The target is a Cad96Ca-like receptor tyrosine kinase from the brittle star Amphiura filiformis, possibly just one domain of it. The site is a patch of helices and loops, with hydrophobic side chains bordered by charged ones.

Target sequence: MANRDLKSFLISSRATYDYVHTNEQEIRSTLSAVQLVLFAKQVADGMAYIAANQCIHRDLAARNILVGEDLVCKVADFGLARDVMNVRTYERTSDAPLPIRWMAIESLVDDIFTTESDVWSFGVVIWEIISLGARPYPGIGSKSLIQRLRRGYRMPCPKYCSQQLYDIILATWNSNPSMRPTFEELSSRLDMIIETESDYLALDIDDLIYDDVAGAEVDEQF

The starting design, a 63-residue minibinder: LDKDSYILIQIALKRKDPSLSLSVEGDTLRIVDSKGKIYGIWNDDQVDFLFDYLEKNGFIYDD

At the outset, the binder's first helix lies across target Leu98, Ile100, Leu108 and Ile146, its second helix meets Ser142 and Lys143, and its tail follows the loop around Leu98. All structures and outcomes here are computed predictions, judged at the interface, and none is measured.

The first round changes binder Asp4 to Gln, Phe51 to Tyr, Gly58 to Tyr and Ile60 to Phe. Of the starting design and this variant, the better predicted binder is the starting design, which remains the working design. The variant cannot be placed reliably on the target. It removes the charge that pairs with target Arg150 and enlarges residues beside Ser142, Pro97 and Ile100, but these effects cannot be separated.

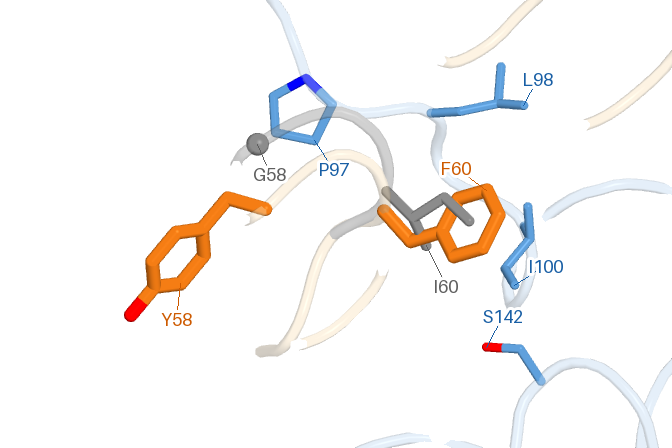
Ile60 to Phe and Gly58 to Tyr near target Pro97, Leu98, Ile100 and Ser142, with old side chains gray, new ones orange and target residues blue. Only one of the repeated predictions is pictured each time, with dashes for its possible hydrogen bonds; the text counts only contacts that most of the models share.

In round two, binder Asp2 to Ser is expected to lower affinity and is set aside. The aspartate only grazes target Gln147, and serine makes no lasting contact, so even this marginal touch may be useful.

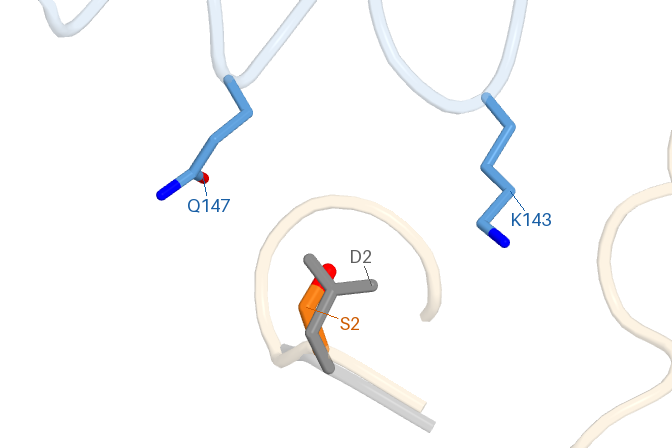
Asp2 to Ser near target Lys143 and Gln147.

Round three changes binder Ile7 to Lys, which makes the modelled interaction stronger and enters the working design. Isoleucine hardly reaches target Val109, whereas lysine hydrogen-bonds to that residue's backbone and forms a salt bridge with Asp110. A long, positive side chain appears to suit this acidic edge.

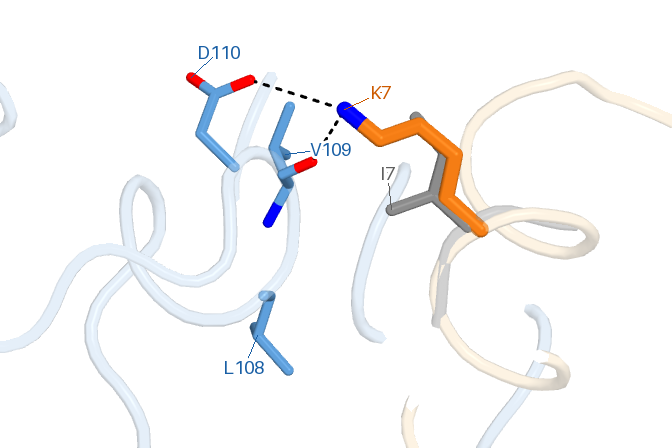
Ile7 to Lys beside target Leu108, Val109 and Asp110.

Introduced in round four, binder Arg15 to Lys has no clear effect on predicted binding, and arginine stays. Both pack against target Leu98, while the hydrogen bond moves from the backbone of Ala96 to that of Thr93, plausibly an even trade.

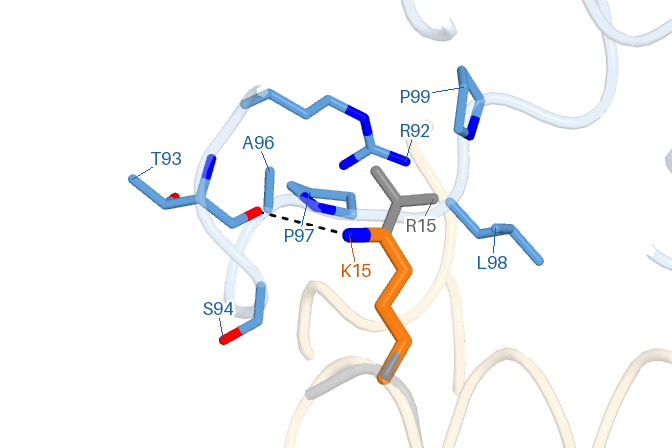
Arg15 to Lys beside target Thr93, Ala96 and Leu98.

Round five changes binder Ser5 to Gln. The better predicted binder, by a wide margin, is the variant, which becomes the working design. Serine scarcely meets target Lys143, but the longer glutamine hydrogen-bonds to its backbone. Binder Asp2 now packs on target Gln147, and binder Lys7 and Ile11 on Val109, although Lys7 and Arg15 lose hydrogen bonds to the target backbone. The gain may reflect both the new bond and a reseated helix.

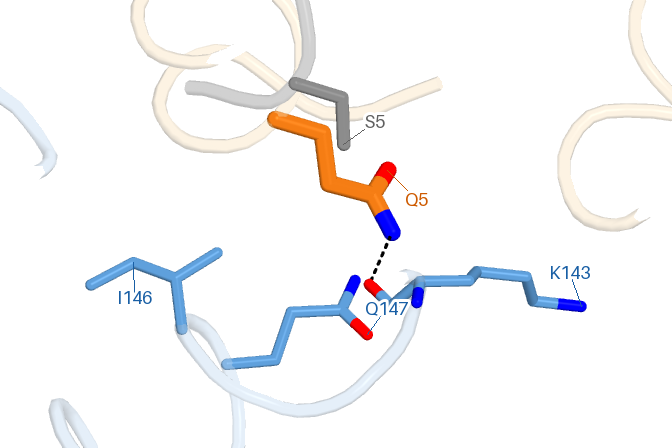
Ser5 to Gln beside target Lys143, Ile146 and Gln147.

Round six revisits binder Asp2 to Ser, which is expected to lower affinity and is dropped. By now the aspartate both packs on and hydrogen-bonds to target Gln147. Serine keeps neither contact, probably for lack of reach.

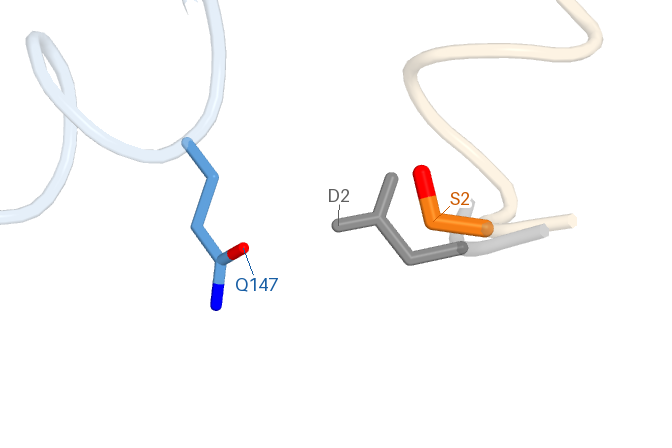
Asp2 to Ser near target Gln147.

In round seven, binder Asp4 to Ser makes the modelled interaction much weaker, so aspartate stays. It packs against target Val109, Ile146 and Arg150 and forms a salt bridge with the arginine. Serine still touches Ile146 and hydrogen-bonds to Arg150, which suggests that a small neutral partner is a poor substitute for the charge.

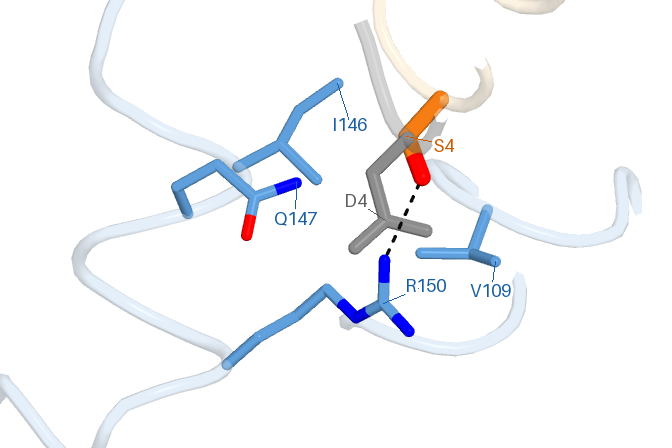
Asp4 to Ser among target Val109, Ile146 and Arg150.

Introduced in round eight, binder Ile60 to Val severely impairs predicted binding and is discarded. Isoleucine rests on target Ile100, and with just one carbon fewer the design has no dependable bound position. A close hydrophobic fit may anchor the tail here.

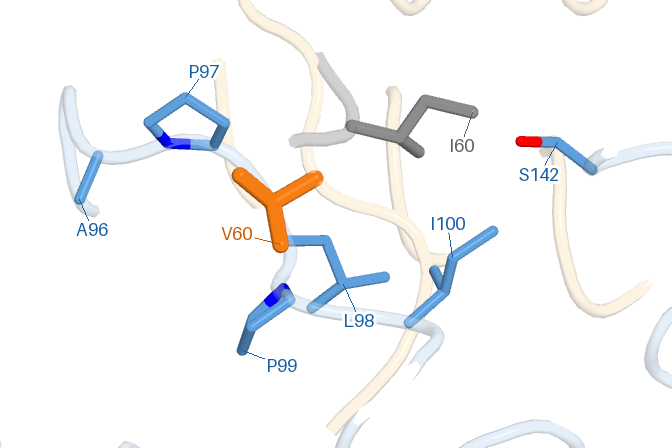
Ile60 to Val near target Leu98 and Ile100, with the variant laid onto the earlier design's pose.

Round nine changes binder Lys7 to Met, Ile11 to Val, Ala12 to Gly and Val47 to Ile. The working design is by far the better predicted binder and is kept. The variant's placement is uncertain. It removes the charge facing target Asp110, trims two residues that cover Leu98 and enlarges one against Lys143, and any of these could contribute.

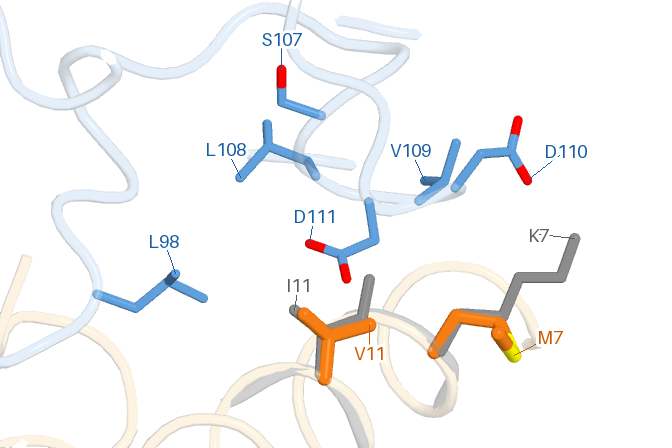
Ile11 to Val and Lys7 to Met near target Leu98, Val109, Asp110 and Asp111, with the variant laid onto the earlier design's pose.

In round ten, binder Asp63 to Glu is expected to leave affinity about intact and is not adopted. The aspartate forms a salt bridge with the target's own Lys7 and packs on Arg135. Glutamate merely packs on that lysine, but the backbone of binder Asp62 gains a hydrogen bond to Arg135, perhaps compensating.

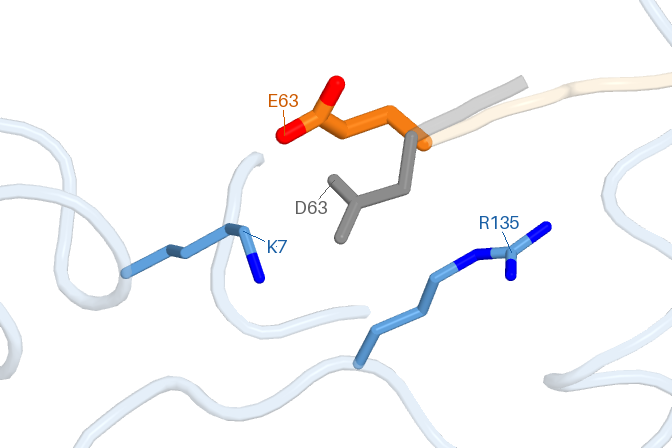
Asp63 to Glu near target Lys7 and Arg135.

Round eleven changes binder Gln5 to Tyr, which makes the modelled interaction much weaker, and glutamine is retained. The ring packs on target Lys143 without the hydrogen bond to its backbone, and binder Asp2 loses its hold on Gln147. Bulk apparently cannot stand in for a well-placed amide.

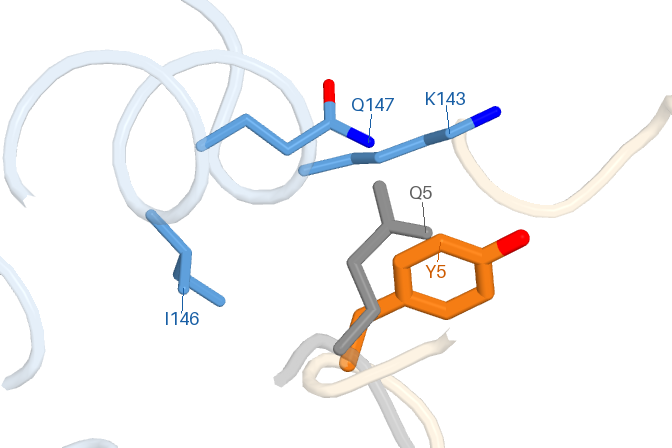
Gln5 to Tyr beside target Lys143, Ile146 and Gln147.

Round twelve introduces binder Asp4 to Tyr, Gln5 to Glu, Ile11 to His and Tyr61 to Glu. Together they greatly impair predicted binding, and none is kept. His11 gains a hydrogen bond to target Asp111, and Glu61 a salt bridge with target Arg63. However, the Arg150 salt bridge and the bond to the Lys143 backbone both vanish. Rounds seven and eleven make those losses the likelier causes.

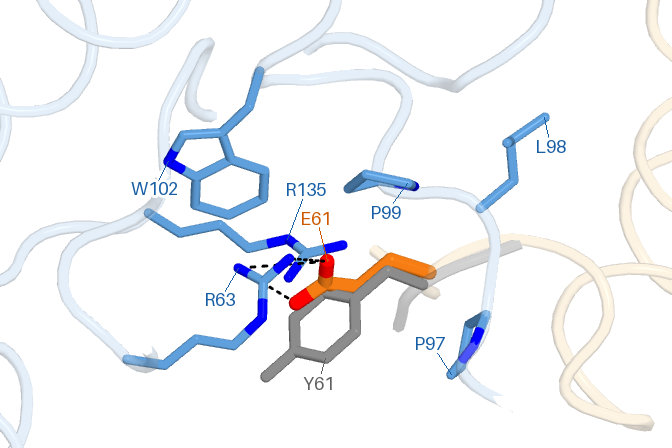
Tyr61 to Glu among target Arg63, Pro97, Leu98 and Trp102.

Round thirteen changes binder Tyr6 to Phe, Arg15 to His, Ile41 to Thr and Tyr61 to Ser. The better predicted binder is the variant, and all four replacements pass into the working design. Positions 6 and 41 make no regular target contact. His15 still packs on target Leu98, though the position's backbone bond to Ser94 is gone. Ser61 gives up the ring's packing on target Arg63, Pro97 and Trp102 but keeps the backbone pairing with Leu98. Elsewhere, binder Asp48 gains a salt bridge with target Lys143, and binder Ile11 reaches Asp110. These gains may outweigh the losses, but no single replacement can be credited.

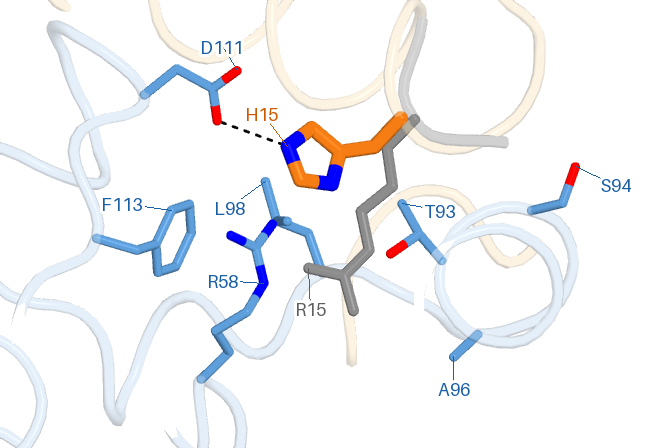
Arg15 to His near target Ser94, Ala96 and Leu98.

In round fourteen, binder Ile11 to Val, His15 to Asn, Gln46 to Glu and Ser61 to Ala are together expected to leave affinity much the same, and the working design stands. Valine keeps target Asp111 but loses Val109 and Asp110, while position 46 stays clear of the target. Asn15 still packs on Leu98 and Ala61 still pairs with its backbone, which may explain the tolerance.

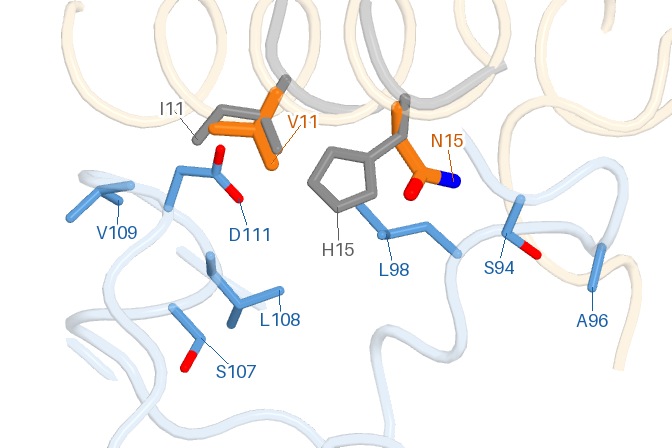
His15 to Asn and Ile11 to Val near target Leu98, Val109 and Asp111.

Round fifteen changes binder Val24 to Ser, Thr28 to Ile, Leu29 to Tyr and Asp45 to Ser. These make the modelled interaction neither stronger nor weaker and are left out. None of these strand and loop positions holds a contact with the target, before or after.

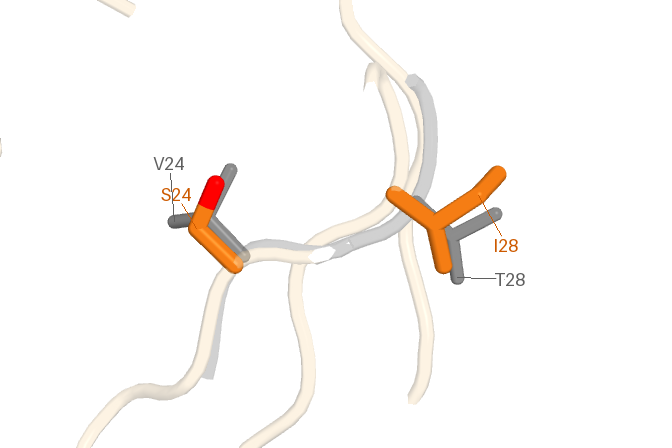
Val24 to Ser and Thr28 to Ile, with no target residue close enough to draw.

Round sixteen introduces binder Gln5 to Asp, Asp45 to Asn, Gln46 to Glu and Asp63 to Gln. The set sharply impairs predicted binding and is dropped. Gln5 has been hydrogen-bonding to both target Gln147 and the backbone of Lys143. Aspartate trades these bonds for a salt bridge with Lys143, while binder Asp48 loses its own bridge to that lysine. Gln63 also forfeits the bridge to target Lys7, and positions 45 and 46 remain out of contact. Position 5 is the leading suspect, though it is not isolated.

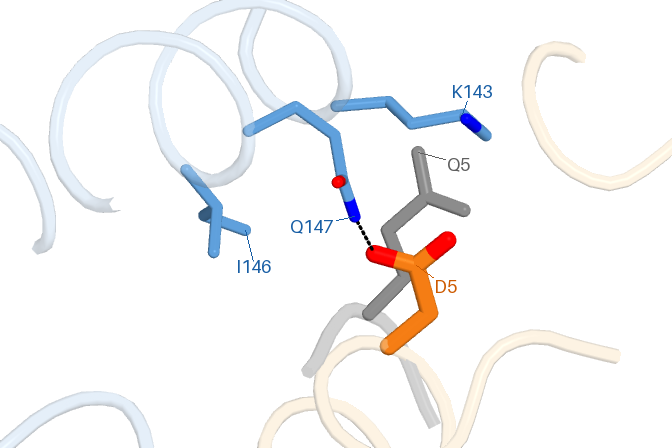
Gln5 to Asp beside target Lys143, Ile146 and Gln147.

Round seventeen changes binder Gln5 to Thr, Leu8 to Val, Ala12 to Val and Asp48 to Pro. The working design is the better predicted binder by a large margin and is kept. The valines add packing, Val8 on target Val109 and Ile146 and Val12 on Leu98. Yet threonine only brushes Lys143 and Gln147, and proline removes the salt bridge with Lys143 and may distort the second helix. The extra packing seems unable to repay those losses.

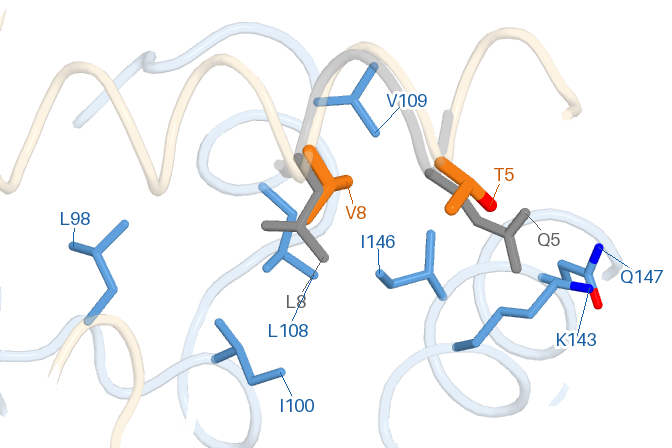
Leu8 to Val and Gln5 to Thr near target Leu108, Val109, Lys143, Ile146 and Gln147.

The best design overall comes from round thirteen and is predicted to bind far better than the start, with a confidently modelled interface. It carries Ser5 to Gln, Tyr6 to Phe, Ile7 to Lys, Arg15 to His, Ile41 to Thr and Tyr61 to Ser.

Final sequence: LDKDQFKLIQIALKHKDPSLSLSVEGDTLRIVDSKGKIYGTWNDDQVDFLFDYLEKNGFISDD

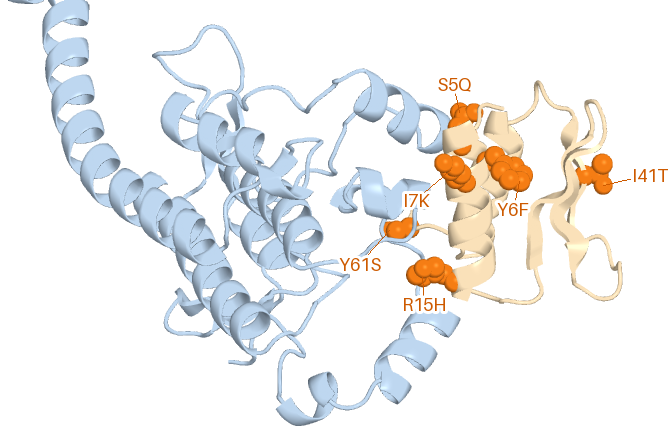
The whole final complex, with the target pale blue, the binder pale orange and side chains that differ from the start as orange spheres.

For this target, the predictions favor precise polar contacts at the start of the binder's first helix: Asp2 for target Gln147, an acidic Asp4 for Arg150, the neutral amide of Gln5 for Gln147 and the Lys143 backbone, and a positive Lys7 for Asp110. They also favor a full-sized isoleucine at binder position 60 against target Ile100. Supporting contacts, less directly tested, come from binder Leu8 on target Leu108, Ile11 on Val109, and Val47, Asp48, Phe51 and Glu55 around Ser142 and Lys143.

Binder positions 59 and 61 pair with target Leu98 through their backbones, and a small side chain suffices at 61. Position 15 accepts several residues that pack on Leu98. The models argue against shortening residues 2, 4 or 60, and against trading Gln5 for bulk or charge, since every variant that replaces it is predicted to bind far worse.